# Substitutions in a minibinder against asparaginase

The target is an asparaginase from Actinomycetota, possibly a single domain of the protein.

Target sequence: MRLASVRSGLAETFDDVVAVAVDTEGTIVASSGDIAMPFYYRSAIKPIQAFAAISTGLDLPPEHLALASSSHGGYPVHIAIVRAMLADAGLDESALRTTPGRPRSRRADTALIERGDHTRRPILHNCSGKHAGWLAACVTAGWDTDTYLDPDHPLQRAIVDAVTAYTGLDPRPVGVDGCGAPTLRGDVCGLARAFAALDAAEELRSIRDAVAAYPALVAENRDDDGRVGAVWGGPQKGGAAGSFAMARAGIGIASKSVSGDSTNAILGALVLADRLGMITEGMRSALDRQFAPPVFGAGRVVGHVEVVAE

Starting minibinder, 71 residues: SEKEKIKKELDESLKKFQENEEGLADPEELAKFVDLAVRYYKLTGELSPEVFGSMLIEGVTFEEIKEKLSK

This is the structural model for those sequences.
């Protein structure tokens, strides 16, 4: 589908969004754009990566499992859980090979800056929960904790196997994500299938229950994906570069913004959900800004992002 | 009804915290939000993940929440 950012009645910028909806058997029930276009899933595949981690026999309480599946905002509660997850595995934050970073949430980062803390640290990175869960899995399985990001490491091989199983696609060759982890490729069909399974499969129950119980541990509540997560009633996860997926009622939906815009990816997924009759009037009202992302001028709304071709 | 009135006030308060882009919450506003959530829970047995998550983000601990709901 084609989107336009409209300012004062002029379509000013454009983006293409590729999107697909599949049932539990992987049958396409709606689509838009070039659904065969390859991309990196980025953080959108974290719930399946967390499944690979617990498949070692690692037993995480639900709040730790939610954080292991997260792109967290870096609030004190998130950092405390990352520390606890590492400590329970007999590790500390020096074990993290995560790229040193700052809180994803502007509000959380501002709070640190106001205390005079400008340091980039691995634990502050929005992926540090994932890395802590991976390290805990390495300890459980007896795998080396210094090399867990190597593509040939048994953890990373287990992740590739899990992603292959749930997407039905080979996610190789792998790339390097912003956090330093191997990043996995496919198309929107693969990502939608993985989320249909996340919604429906019994072996994934602990992960979907954890993310449903603790959405504030999984994503930033103030971002578009956090707003969707508040009302959708099923698993959802965003990723960098406009990667997004959600599922409910046995339907998996995935989208990719070609420009890499997360707002546009979410809008594309919502358009497909709406075509399928999955959007209630209550959802539409609660997600009015996600269905029509505002364009601002002089501190007021002067336009919206619009669907100009489906 | 009293349940519907509390729910409306709780939703309005939740939206205020979700839209706050600046600093820590006003302690009085946070205390009101927590009070509304506890009152709604006592009437319905419900604490939405969204309300619970906002308490955590604003710095109310897991233990504090459990204690307030048990009274």
């Amino acid at each position: 589908m084609r989107l336009a950012s409209v300012r004062s009645g002029l379509a000013e910028t454009f983006d293409d969004v590729v999107a697909v909806a599949v049932d539990t058997e992987g049958t396409i029930v709606a689509s838009s754009g070039d659904i065969a276009m390859p991309f990196y899933y980025r953080s959108a595949i974290k719930p399946i990566q967390a499944f690979a981690a617990i498949s070692t026999g690692l037993d995480l309480p639900p709040e730790h499992l939610a954080l292991a599946s997260s792109s967290h905002g870096g609030y004190p509660v998130h950092i405390a859980i990352v520390r606890a997850m590492l400590a329970d595995a007999g590790l500390d934050e020096s074990a993290l090979r995560t790229t040193p970073g700052r809180p994803r949430s502007r509000r959380a980062d501002t709070a640190l800056i106001e205390r005079g803390d400008h340091t980039r640290r691995p634990i502050l990175h929005n992926c540090s929960g994932k890395h802590a869960g991976w390290l805990a899995a390495c300890v459980t399985a007896g795998w080396d904790t210094d090399t867990y990001l190597d593509p040939d490491h048994p953890l990373q091989r287990a992740i590739v196997d899990a992603v292959t199983a749930y997407t039905g696609l080979d996610p190789r060759p792998v790339g390097v994500d912003g956090c330093g982890a191997p990043t996995l490729r496919g198309d929107v069909c693969g990502l939608a299938r993985a989320f249909a399974a996340l919604d429906a499969a019994e072996e994934l129950r602990s992960i979907r229950d954890a993310v449903a119980a603790y959405p504030a541990l999984v994503a930033e509540n103030r971002d578009d994906d956090g707003r969707v997560g508040a009302v959708w009633g099923g698993p959802q996860k965003g990723g960098a570069a406009g990667s997004f997926a959600m599922a409910r009622a046995g339907i998996g939906i995935a989208s990719k913004s070609v420009s890499g815009d997360s707002t546009n990816a979410i809008l594309g997924a919502l358009v497909l959900a709406d075509r399928l009759g999955m959007i209630t009037e209550g959802m539409r009202s609660a997600l009015d800004r996600q269905f029509a992302p505002p364009v601002f001028g002089a501190g007021r709304v002067v336009g919206h992002v619009e669907v100009v071709a489906e | 009804s009293e349940k519907e009135k509390i729910k409306k006030e709780l939703d309005e308060s939740l939206k205020k915290f979700q839209e706050n882009e600046e600093g820590l919450a006003d302690p009085e506003e946070l205390a009101k939000f927590v009070d509304l959530a506890v009152r709604y829970y006592k009437l319905t047995g419900e604490l939405s993940p969204e309300v619970f998550g906002s308490m955590l983000i604003e710095g109310v601990t897991f233990e504090e929440i459990k204690e307030k709901l048990s009274k």

The site on the target combines a largely nonpolar surface, including Y75, Y214, P215 and A216, with the positively charged R107, R222 and R227. The binder meets the nonpolar part with helices 3 and 4. It reaches the arginines through the end of helix 1, the following loop and E58.

All structures and binding effects described here are computed predictions, not measurements.

## Trial 1: F to Y at position 17, I to Q at position 57

Basically, this pair of substitutions pushes predicted binding sharply downward. In the starting design, F17 in helix 1 hydrogen-bonds through its backbone to target R222, and I57 in helix 3 rests against target Y75 and A216. The variant cannot be placed reliably. Polar glutamine may suit that nonpolar patch poorly, though tyrosine could also be responsible. The starting sequence remains the working design.

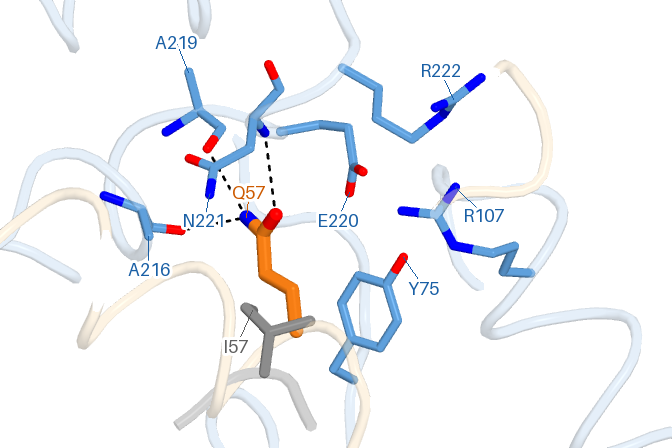
I to Q at position 57, with the old side chain gray, the new one orange and target residues, including Y75, A216 and N221, blue. Only one of the repeated predictions is pictured each time, with dashes for its possible hydrogen bonds; only those that persist from model to model count as bonds in the text.

## Trial 2: S to E at position 54

The likely effect of S to E at position 54 is that modelled binding gets stronger. S54 in helix 3 only grazes target N221, whereas E54 hydrogen-bonds to it and forms a salt bridge with target R222. The longer reach and negative charge plausibly explain the gain. E54 enters the working design.

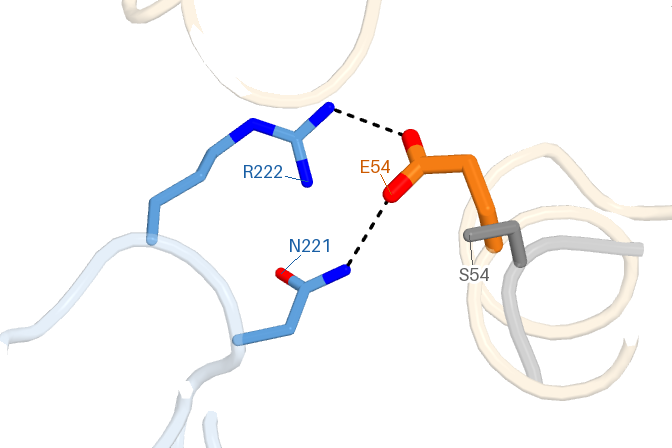
S to E at position 54, beside target N221 and R222.

## Trial 3: F to M at position 17

Bearing the F to M substitution at position 17, the binder is predicted to bind with about the same strength. Both residues bond to target R222 through the backbone, which needs no aromatic ring. Binder L24 gains contact with target Y75, to no evident benefit. The working design keeps F17.

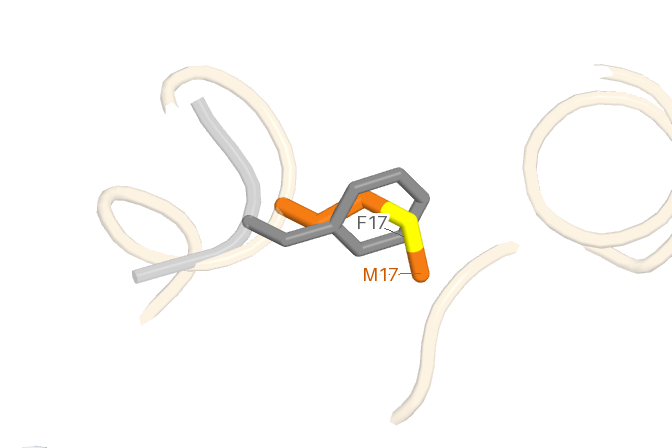
F to M at position 17, with no target residue near enough to be drawn.

## Trial 4: F to M at positions 17 and 52

F to M at both positions 17 and 52 strengthens computed binding to the target. Position 17 keeps its backbone bond to target R222, and M52 in helix 3 lies against target Y214, as F52 does. Since M17 alone is neutral, the gain points to M52, at least alongside M17. The unchanged partners do not explain it, although flexible methionine may fit the tyrosine ring more closely. Both substitutions are carried forward.

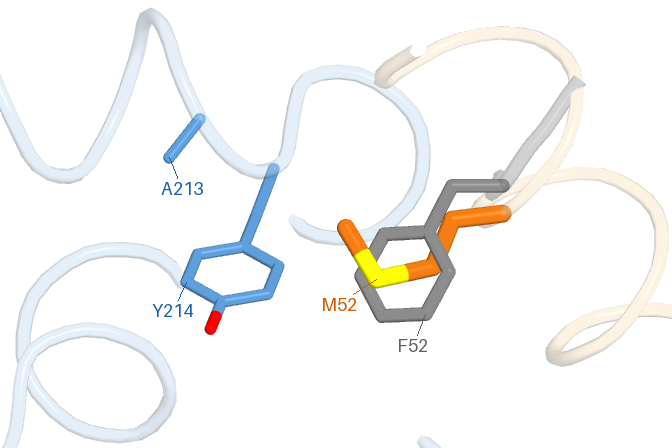
F to M at position 52, beside target A213 and Y214.

## Trial 5: L to I at position 24, M to I at 52, I to M at 57, F to Y at 62

As a variant of the working design, this combination is predicted to be a much weaker binder. Beforehand, loop residue L24 skims target Y75 and R107, while M52, I57 and F62 together cover target E63, Y75, Y214 and A216. Afterward, no dependable bound arrangement emerges. Reshaping several packing residues at once may spoil the fit, even with chemically mild changes. None is kept.

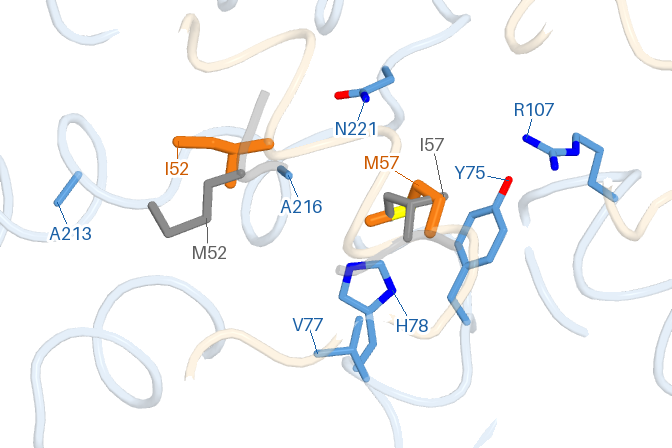
I to M at position 57 and M to I at 52, with target residues including Y75, V77, A213 and A216.

## Trial 6: E to G at position 58

E to G at position 58 appears to impair predicted binding. E58 in helix 3 forms salt bridges with target R107 and R222, while G58 makes no lasting contact. The lost charge pairing is the likely cause, and glycine may also loosen the helix. The working design retains E58.

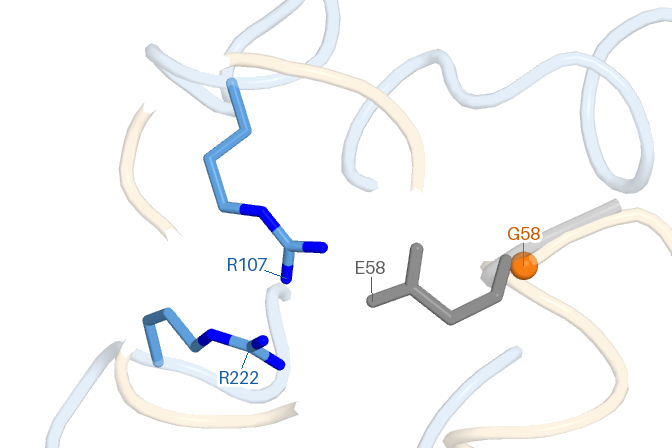
E to G at position 58, with target R107 and R222.

## Trial 7: L to H at position 24, E to A at 54, E to L at 58, F to R at 62

Basically, these substitutions push computed binding far downward. They remove both helix 3 carboxylates that pair with target R107 and R222, alter the lightly engaged L24, and put a charge where F62 in helix 4 meets target E63 and Y214. The variant's placement is uncertain. Losing E58 probably contributes, given trial 6, but the effects cannot be separated. The working design stands.

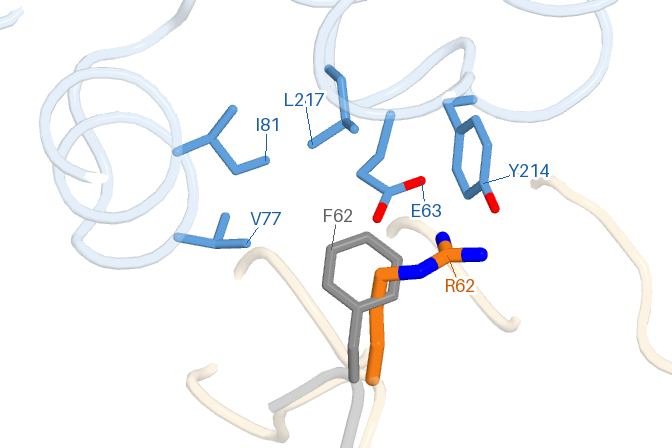
F to R at position 62, overlaid on the earlier design's pose, with target E63, V77, I81, Y214 and L217.

## Trial 8: G to H at position 23, P to I at position 49

The likely effect of this pair is that predicted binding gets much weaker. The backbone of loop residue G23 bonds to target R107, and P49 in helix 3 sits against target A213 and P215. The variant has no trustworthy pose to compare. Glycine permits unusual backbone angles and proline restricts them, so either replacement could disturb the local shape. Neither is adopted.

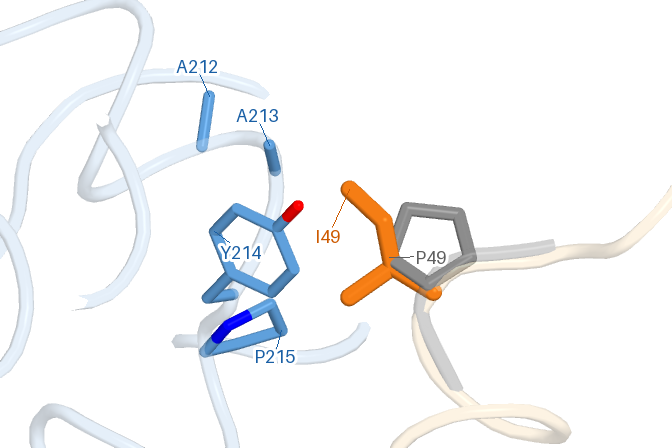
P to I at position 49, overlaid on the earlier design's pose, with target A212, A213, Y214 and P215.

## Trial 9: L to S at position 56

Bearing the L to S substitution at position 56, the binder is expected to bind far less strongly. L56 in helix 3 presses against target V77, and with serine there the binder no longer docks convincingly. This lone change suggests an important hydrophobic contact that a short, polar side chain cannot supply. L56 stays.

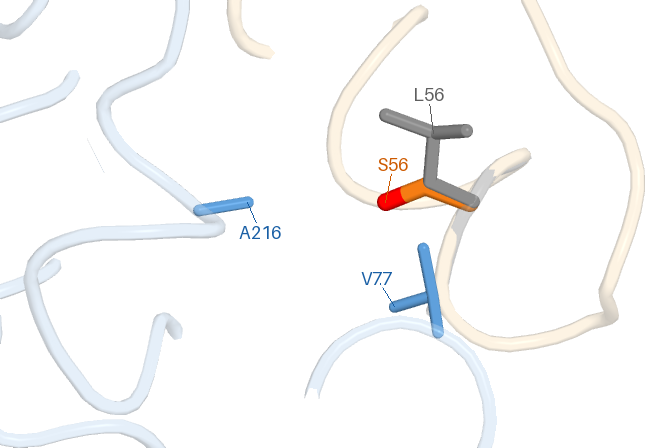
L to S at position 56, overlaid on the earlier design's pose, with target V77 and A216.

## Trial 10: Q to E at position 18, P to L at position 49

Together, these substitutions greatly weaken modelled binding. The binder adopts a different pose, with L49 against target Y214 and L217 instead of proline's partners, A213 and P215. Where Q18 only brushes target R222 and R227, E18 leans on R222 and bonds to it through the backbone. The new contacts apparently do not make up for the original arrangement, and both substitutions are dropped.

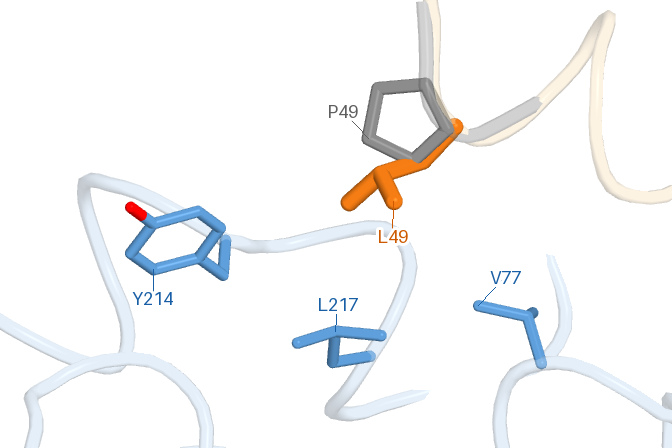
P to L at position 49, with the old binder overlaid on the new pose beside target V77, Y214 and L217.

## Trial 11: L to M at position 24, P to R at 49, E to N at 54, F to L at 62

As a variant of the working design, this set is predicted to be about equally effective. N54 gives up the salt bridge to target R222 and scarcely reaches N221. However, M24 settles against target Y75, and R49 keeps proline's partners while adding a hydrogen bond to the backbone of target A230. L62 still meets target E63 and Y214, and binder L56 gains target L217. Gains and losses may cancel. The working design is unchanged.

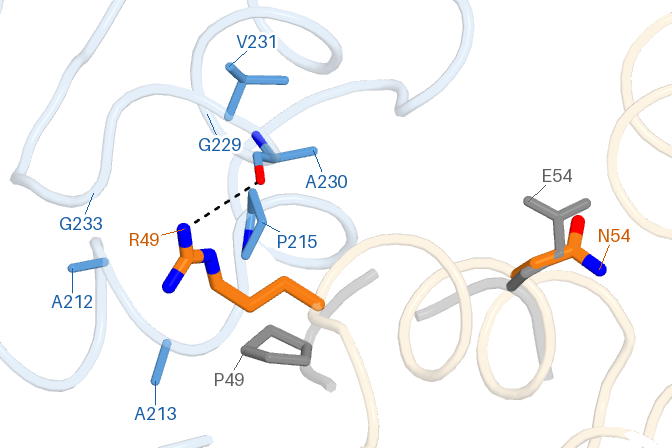
P to R at position 49 and E to N at 54, with target residues including A213, P215 and A230.

## Trial 12: Q to L at position 18, E to T at position 58

This pair appears to impair computed binding severely. Q18 has only marginal contacts, but E58 pairs with target R107 and R222, and the variant finds no reliable pose. Threonine lacks the charge and is poorly suited to helices, which could explain the loss, although L18 may contribute. Neither substitution is retained.

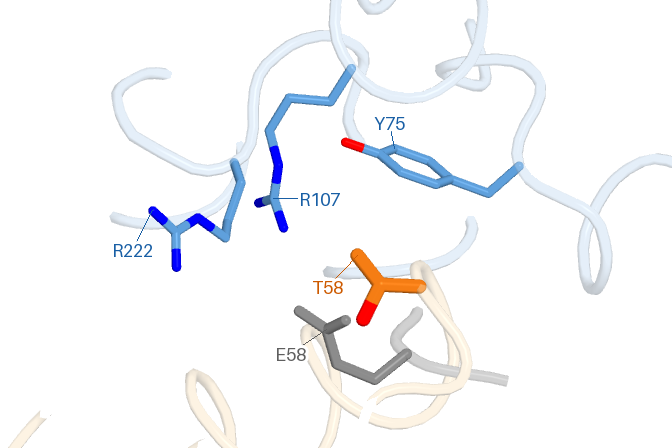
E to T at position 58, with target Y75, R107 and R222.

## Trial 13: Q to Y at position 18, E to K at 19, E to G at 22, K to L at 68

Basically, this combination pushes predicted binding downward. Y18 makes fuller contact with target R222 than Q18 does, and position 22 trades a faint contact with target R107 for faint ones with T110 and E114. Positions 19 and 68 have no stable target partner before or after. These contacts do not explain the decline, but losing negative charge near an arginine-rich site might. The working design stays as it is.

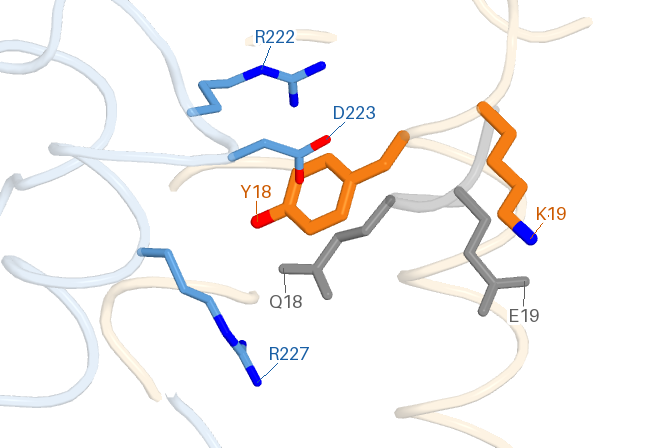
Q to Y at position 18 and E to K at 19, with target R222, D223 and R227.

## Trial 14: M to Y at position 17, E to Q at 21, P to V at 49, E to L at 50

The likely effect of these substitutions is that modelled binding gets far weaker. In the working design, M17 bonds to target R222, E21 forms a salt bridge with target R106, and P49 and E50 cover target A213, P215 and A230. The variant cannot be positioned with confidence. Neutralizing E21 may matter, and Y17 also features in trial 1, but no cause is isolated. The set is discarded.

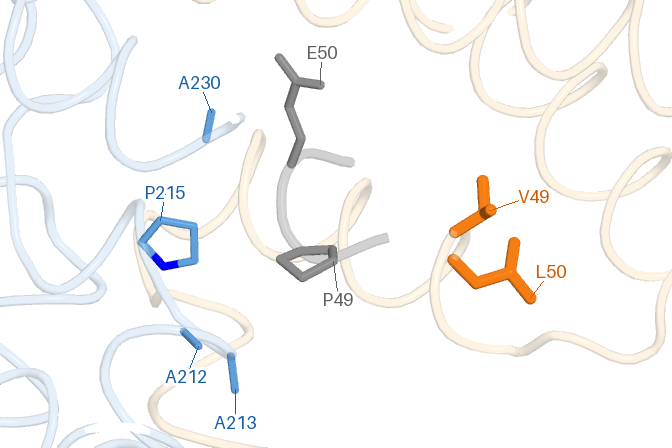
P to V at position 49 and E to L at 50, overlaid on the earlier design's pose, with target A212, A213, P215 and A230.

## Trial 15: E to D at position 19, E to K at 28, L to A at 43, E to S at 50

Bearing these substitutions, the binder is predicted to bind more strongly. E50 rests on target A230, whereas the small S50 hydrogen-bonds to that residue's backbone. Positions 19, 28 and 43 make no persistent target contact in either form, but binder E21 gains a salt bridge with target R227. Either new interaction could help, and no single substitution can take the credit. All four join the working design.

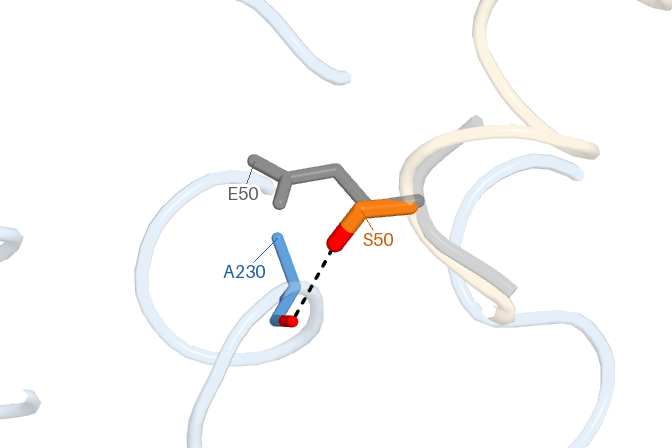
E to S at position 50, beside target A230.

## The resulting design

The design from trial 15 is the best overall, with far better predicted binding than the start and a confidently modelled interface. It carries M17, D19, K28, A43, S50, M52 and E54.

Final sequence: SEKEKIKKELDESLKKMQDNEEGLADPKELAKFVDLAVRYYKATGELSPSVMGEMLIEGVTFEEIKEKLSK

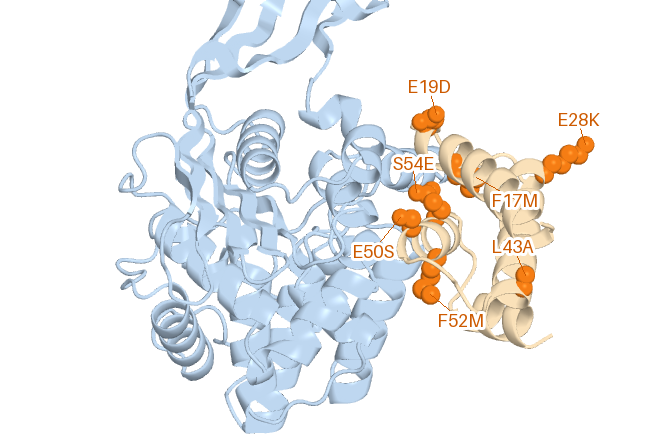
The whole final complex, with the target pale blue, the binder pale orange and side chains that differ from the start as orange spheres.

## What this target wants from a binder

The predictions favor a hydrophobic face: binder M52 against target Y214, L56 against V77, I57 against Y75 and A216, and F62 against E63 and Y214. Leucine at position 62 is tolerated in one combination.

Beside this face, they favor acidic side chains that reach the target's arginines, with binder E54 at R222, E58 at R107 and E21 at R227. The binder's backbone at positions 17, 18, 20 and 23 bonds to the same arginines, which argues for preserving that segment's shape. Near target A230, a hydrogen-bond donor such as S50 appears suitable.

The predictions disfavor serine at position 56 and removing the charge at position 58. Tyrosine at 17 and branched nonpolar residues at 49 also warrant caution, although the evidence against them comes only from combined substitutions.